# Interface edits in a minibinder against a bacterial sensor protein

The target was a *Desulfocurvibacter africanus* protein annotated as a transcriptional regulator, histidine kinase sensor.

Target sequence, possibly a single domain: MILTDIMPVDGWRKLEEELHAFSHMNSCVFDSQGRRITDYANWGNKLCPRIKSNPQGLQAICACANQVIARHAEQRQDAVLEECDAGFAKLVVPVIREGQFLGVVGCCGLLLDGSHIESDYVSRVTGLPVTEIEDLAVSIPAISRQRAHEIIAFIQKRLTAL

Starting binder sequence: GSEIEELLELEREFLRAFDIMIEFYREQIEEATEPIRYRYSRRNGERLRSLKAKFRERLEDRRFIEESFYERRSRLYQ

Structure prediction before any mutation:
């Protein structure tokens, strides 16, 4: 079974749209191999698009974090809240049917209270000047752990209805 | 087949990316412990502990990802 057996790609894109509207975060759906199945993009901040437009930044920051968190969600059989290597909150809910891990639905792109952007690391992998990264980071909204768990619950409710 | 080759290629890409992260933290730790540049303070000690923790975590993540790819390939042979 794969994600498109549950609903077509357009259904997953619509879920990403609803999730972005609810959370104000970047939203995403990844299959069991860690590949995005949609082309939806709507950003919760100004830094993530700069990171993702750089091939090394996309791979070393975004793709690696997505692989790790997806494996953690698979092992736990439950939602996971972690941080990516740029310092953003990242949360996922596993999509599981008949005991099979099919992928994850998740959000990222806001800062947990007390967290900060890893400006030196982002600069190292993207080549952006640290000052430019810090300027883009000024406007990144914070998110509480309580709010992050509300977003997880929202995703879980949507997945249960499918 | 091409599924095995695709997984091997994807694994190489991820391992290279983890090595970038690991090398970054290794360099930061080395720089922070250089005798000429090292200056003890509570902040400096906390920074060094944080760098070492991140370095260890990335090494563990790298092993975890290798194991995950090994398991994925093994399923294709079954």
């Amino acid at each position: 079974m794969i994600l498109t057996d549950i609903m077509p790609v357009d259904g997953w894109r619509k879920l990403e749209e609803e999730l972005h509207a609810f959370s104000h975060m970047n939203s995403c759906v990844f299959d069991s191999q860690g590949r995005r199945i949609t082309d939806y993009a709507n950003w919760g901040n100004k830094l993530c698009p700069r990171i993702k437009s750089n091939p090394q930044g996309l791979q070393a920051i975004c793709a690696c974090a997505n692989q790790v968190i997806a494996r953690h969600a698979e092992q736990r059989q439950d939602a996971v809240l972690e941080e990516c290597d740029a310092g953003f909150a990242k949360l996922v809910v596993p999509v599981i049917r008949e005991g099979q891990f099919l992928g994850v639905v998740g959000c990222c792109g806001l800062l947990l209270d007390g967290s900060h952007i890893e400006s030196d690391y982002v600069s190292r992998v993207t080549g952006l000047p640290v000052t430019e990264i810090e300027d883009l980071a000024v406007s990144i909204p914070a998110i509480s752990r309580q709010r992050a768990h509300e977003i997880i619950a929202f995703i879980q409710k949507r997945l249960t209805a499918l | 087949g091409s599924e095995i080759e695709e997984l091997l290629e994807l694994e190489r890409e991820f391992l290279r990316a983890f090595d970038i992260m690991i090398e970054f933290y290794r360099e930061q730790i080395e720089e922070a412990t250089e005798p000429i540049r090292y200056r003890y303070s509570r902040r400096n000690g906390e920074r060094l502990r944080s760098l070492k923790a991140k370095f260890r975590e990335r090494l563990e993540d790298r092993r975890f990802i290798e194991e995950s790819f090994y398991e994925r390939r093994s399923r294709l042979y079954q």

Every structure and outcome described here came from computational prediction, and none was measured in a laboratory.

## A17D and M21A

In silico, the affinity of the A17D and M21A design declined relative to the starting binder, which served as the reference until bettered. In the binder's first helix, A17 had rested against target Q59 and A60, and M21 against target C64, D85 and Y121. Aspartate retained only Q59, alanine found no stable partner, and binder F14 lost its packing with target Q59, A63 and C64. Burying a charge at position 17 may have been costly, but the edits were not separated.

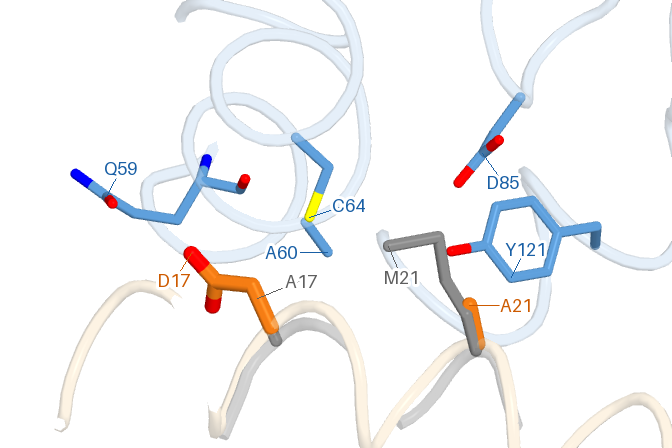
A17D and M21A, with old side chains in gray, new ones in orange, and target Q59, A60, C64, D85 and Y121 in blue. Only one of the repeated predictions is pictured each time, with dashes for its possible hydrogen bonds; some don't hold up in repeat predictions, and the text doesn't count them.

## R63A

R63A was predicted to leave the stability of the complex essentially unchanged. Neither arginine nor alanine at this second-helix position engaged the target consistently, which probably made the long side chain dispensable. The edit was not kept.

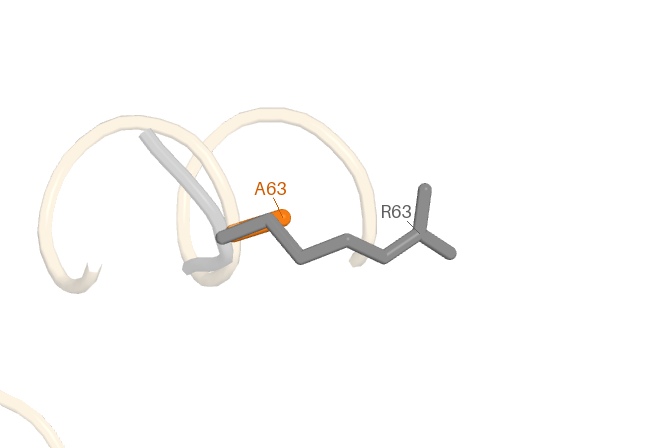
R63A, with no target residue near enough to be drawn.

## K54E and F64A

For K54E with F64A, the computed verdict was far worse, and both were discarded. In the second helix, K54 had formed a salt bridge with target E118, while F64 lay against target R71, H72 and Q75. The edited binder could not be placed reliably. Repulsion from E118, loss of the broad aromatic surface, or both could have been responsible.

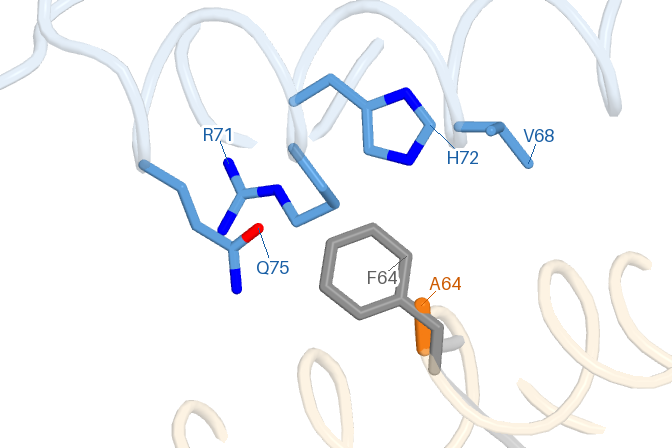
F64A overlaid on the earlier design's pose, with target V68, R71, H72 and Q75.

## E6Q

The affinity of the E6Q design was estimated to be close to that of the reference, which stood. E6, early in the first helix, had no lasting contact, and glutamine merely grazed target R35. Charge at this peripheral site appeared to matter little.

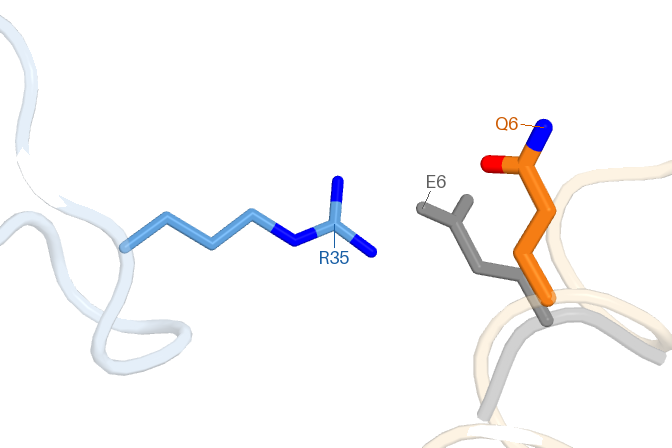
E6Q beside target R35.

## L7H and A17I

When L7H and A17I were modeled together, they appeared to impair binding severely, and neither was kept. In the first helix, L7 had lacked a steady partner, whereas A17 sat against target Q59 and A60. No dependable arrangement of the complex emerged. A branched isoleucine may have overfilled the space suited to alanine, although an effect of histidine could not be excluded.

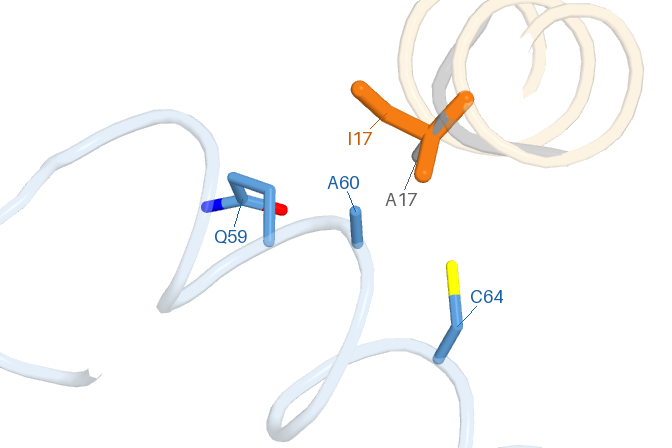
A17I with target Q59, A60 and C64.

## E23D

The computed affinity of the E23D design was on par with the reference. Shortening this first-helix side chain removed a marginal contact with target R124, which had apparently contributed little. Glutamate was retained.

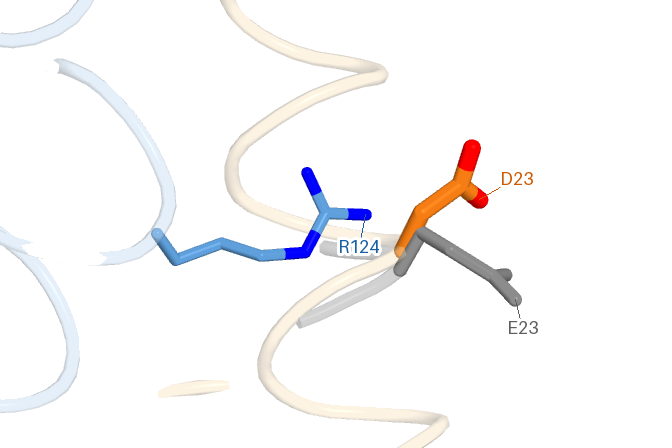
E23D near target R124.

## R58K

R58K was predicted to stabilize the complex, and this design became the reference. Both arginine and lysine at this second-helix position formed a salt bridge with target D85, so a positive charge still faced the acid. The slimmer lysine may have fitted more easily, but the contacts alone did not explain the gain.

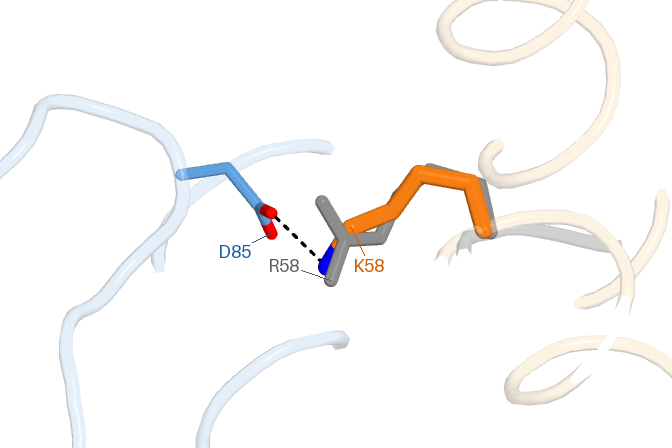
R58K with target D85.

## E13D

For E13D, the prediction was no appreciable difference, and the R58K design remained the reference. Both acidic residues only brushed target Q59 from the first helix, suggesting that little depended on their length.

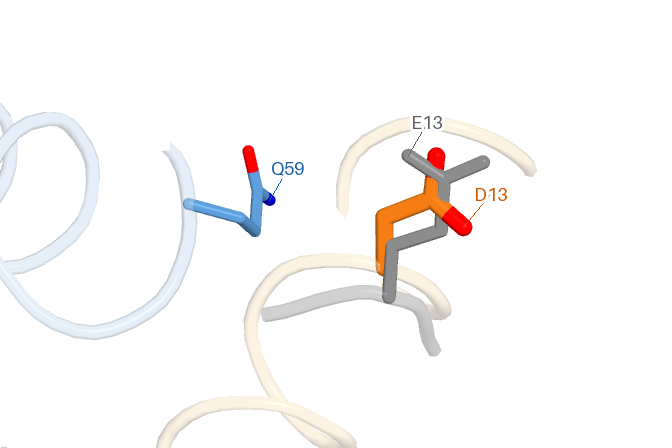
E13D beside target Q59.

## F14H and I20V

Affinity with F14H and I20V was estimated to be lower than that of the reference, so both first-helix edits were dropped. F14 had covered target Q59, A63, C64 and Q67, whereas histidine reached only C64 and Q67. I20 had packed against target Q56, but valine just skimmed target Q56 and V125. Each edit reduced nonpolar surface, and either could have caused the decline.

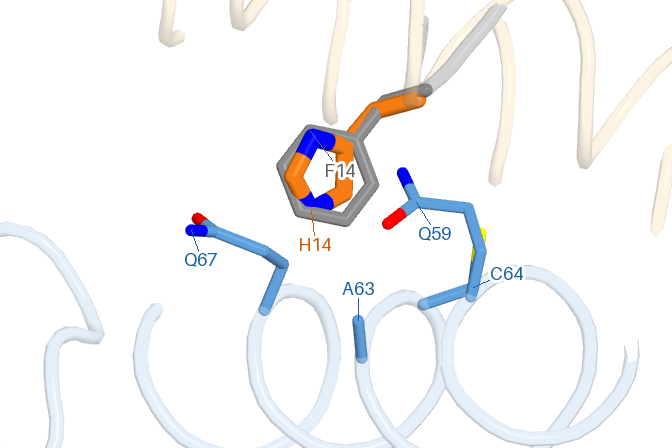
F14H with target Q59, A63, C64 and Q67.

## I65T

Modeled alone, I65T appeared to impair binding greatly and was rejected. I65 had pressed against target Q67 and V68 from the second helix, and with threonine the binder's placement became uncertain. The smaller, more polar residue probably failed to supply the hydrophobic cover that suited the target's valine.

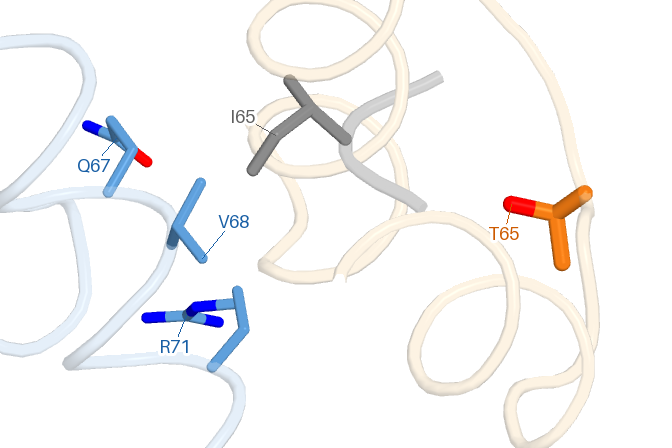
I65T superimposed on the earlier design's pose, with target Q67, V68 and R71.

## F14Y

In silico, the F14Y design roughly matched the reference in affinity. Tyrosine preserved the packing against target A63, C64 and Q67, lost target Q59, and added a hydrogen bond to Q67. A six-membered aromatic ring seemed to serve in either form, with no net benefit from the hydroxyl, and phenylalanine stayed.

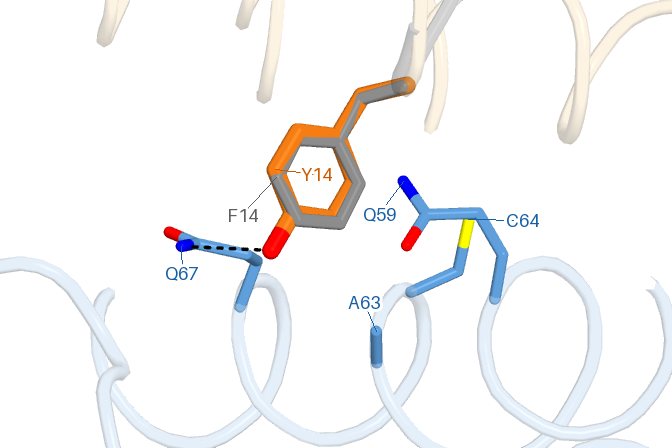
F14Y with target Q59, A63, C64 and Q67.

## R72Q

R72Q left the predicted stability of the complex about the same and was not adopted. Late in the second helix, R72 had hydrogen-bonded to target Q33 and Q67, while glutamine made only glancing contact with target R71. Those bonds may have been worth little, or their loss may have been offset by removing a positive charge near R71.

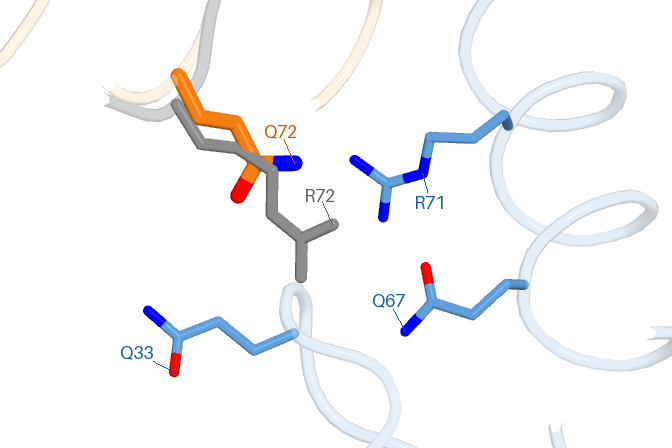
R72Q with target Q33, Q67 and R71.

## M21A and Y77L

For M21A with Y77L, the computed verdict was better, and both joined R58K in the reference. M21 had contacted target D85 and Y121. Alanine kept Y121, and binder K58 now packed against D85, perhaps using room vacated by methionine. Position 77, at the end of the second helix, had no persistent contact before or after. Neither edit could be credited alone, but alanine at 21 was evidently acceptable here, in a binder that had K58 and lacked A17D.

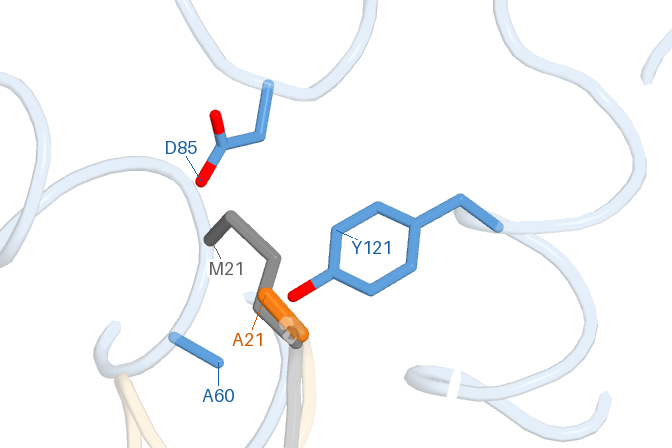
M21A with target A60, D85 and Y121.

## F24E and R72L

The F24E and R72L design had a lower estimated affinity than the reference and was set aside. In the first helix, F24 had lain against target D120, Y121 and R124. Glutamate kept the latter two and formed a salt bridge with R124, while leucine at 72 gave up a hydrogen bond to target Q33.

The binder also shifted: its L10 met target Q33 and R35, its F18 met target Q67, and its F14 left target Q59, A63 and C64. The new contacts apparently did not repay those lost, although the responsible edit was not isolated.

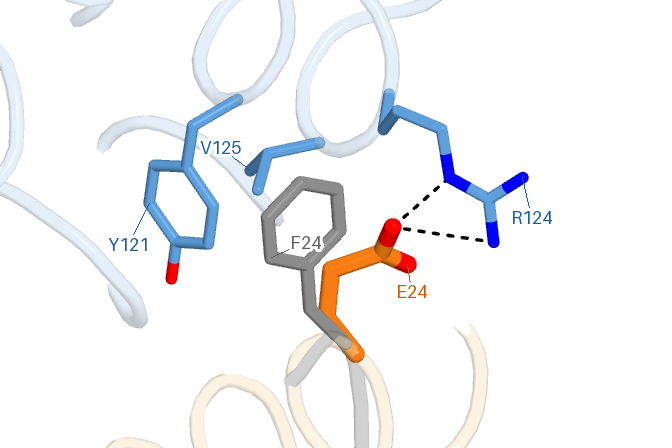
F24E with target Y121, R124 and V125, the old binder overlaid on the new pose.

## L7F and D61E

Modeled together, L7F and D61E appeared to weaken binding, and the reference was retained. Leucine and phenylalanine at position 7 both touched target Q33 only lightly. In the second helix, glutamate at 61 preserved aspartate's packing against target V68 but brought its negative charge near target D85, against which binder K58 no longer packed. Repulsion between the acids was a plausible cause, though L7F may have contributed.

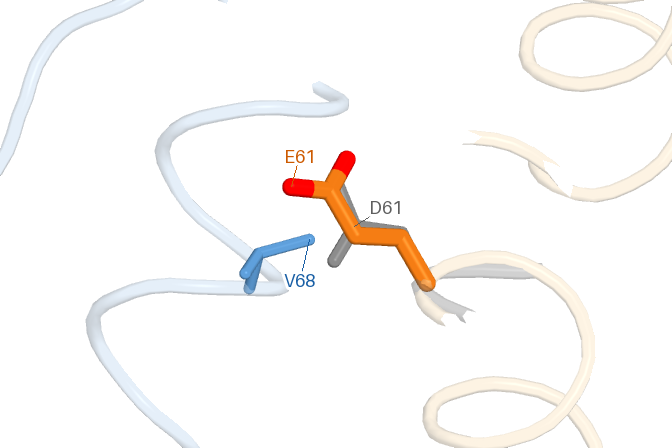
D61E beside target V68.

## S50H

The computed affinity of the S50H design improved on the reference, and the edit was carried forward. Serine at this second-helix position had made no sustained contact, whereas histidine packed against target E118 and hydrogen-bonded to it. Binder K54 lost its salt bridge with E118, suggesting that a polar ring offering both surface and a hydrogen bond more than compensated.

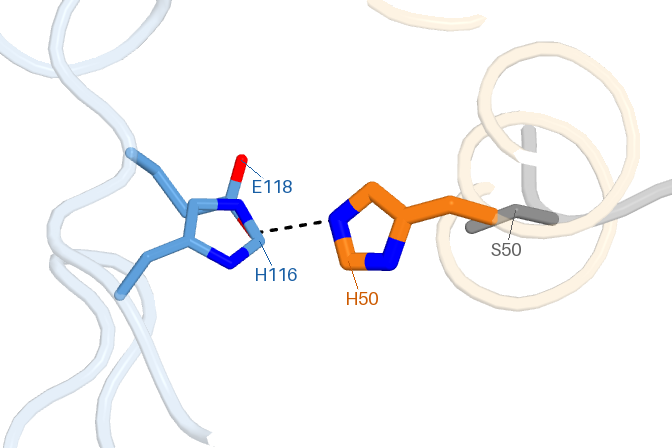
S50H with target H116 and E118.

## R39E

R39E was predicted to destabilize the complex markedly and was discarded. R39 lay in a binder loop without a regular target partner, yet the edited design yielded no trustworthy binding geometry. The contacts did not explain this, although reversing the charge might have disturbed the binder's own fold or its overall electrostatics.

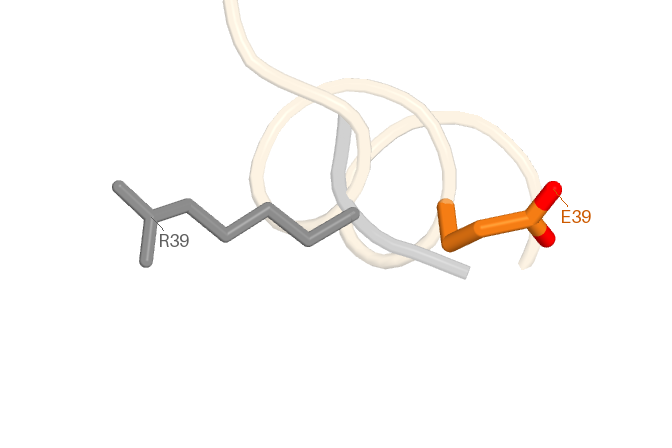
R39E overlaid on the earlier design's pose, with no target residue close enough to show.

## D61Q

For D61Q, the prediction was no clear difference, and aspartate was kept. Both residues packed against target V68, so a negative charge seemed unnecessary. Since glutamine is about as long as glutamate, this result suggested that any penalty from the earlier D61E edit arose from carrying a charge toward target D85, rather than from length alone.

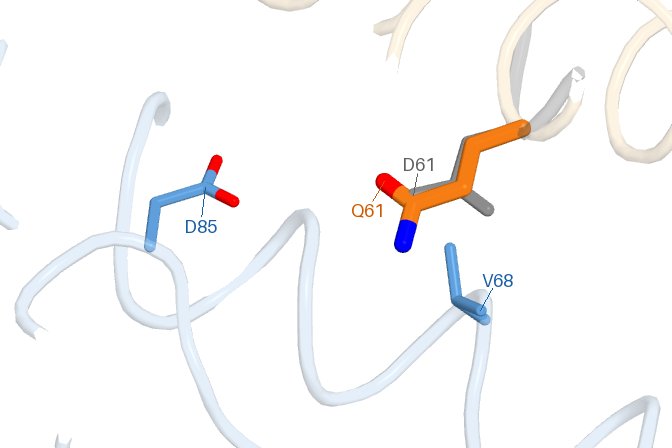
D61Q with target V68 and D85.

## The final design: M21A, S50H, R58K and Y77L

The best design overall combined these four edits and was predicted to bind far better than the starting binder, with a confidently modeled interface.

Final binder sequence: GSEIEELLELEREFLRAFDIAIEFYREQIEEATEPIRYRYSRRNGERLRHLKAKFREKLEDRRFIEESFYERRSRLLQ

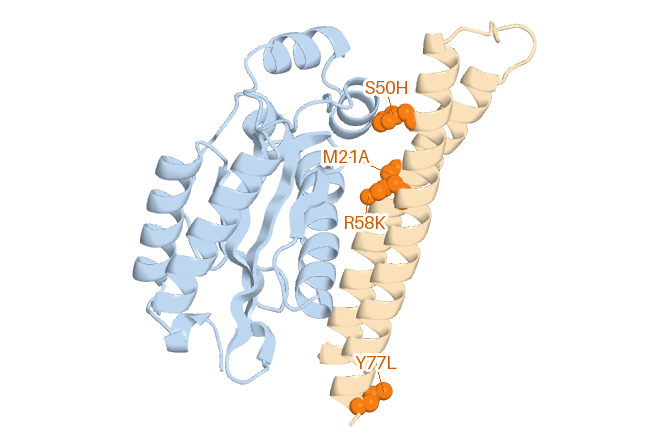
The whole final complex, with the target in pale blue, the binder in pale orange and side chains that differ from the start as orange spheres.

Along the binder's first helix, the predictions favored a largely nonpolar face. Position 14 suited phenylalanine or tyrosine against target A63, C64 and Q67. Results from paired edits pointed, less firmly, to alanine at 17 against target A60, isoleucine at 20 against target Q56, and phenylalanine at 24 across target D120, Y121 and R124. Alanine at 21 was favored in the company of binder K58 and L77. Binder F18 on target C64 and V68, and the salt bridge from binder E27 to target R124, were present in both the starting and final designs but were never tested.

Along the second helix, the predictions favored hydrophobic bulk at 65 against target Q67 and V68, and probably an aromatic ring at 64 against target R71, H72 and Q75. The target's acids were best met by histidine at binder position 50 for E118 and lysine at 58 for D85, the only gains traced to single edits. Binder positions 6, 13, 23, 61, 63 and 72 each tolerated an individual edit without benefit.

The predictions strongly disfavored threonine at binder position 65 and glutamate at loop position 39. With the uncertainty of paired edits, they also argued against charge or bulk at 17, giving up the six-membered rings at 14, 24 or 64, and placing acidic side chains close to target D85 or E118.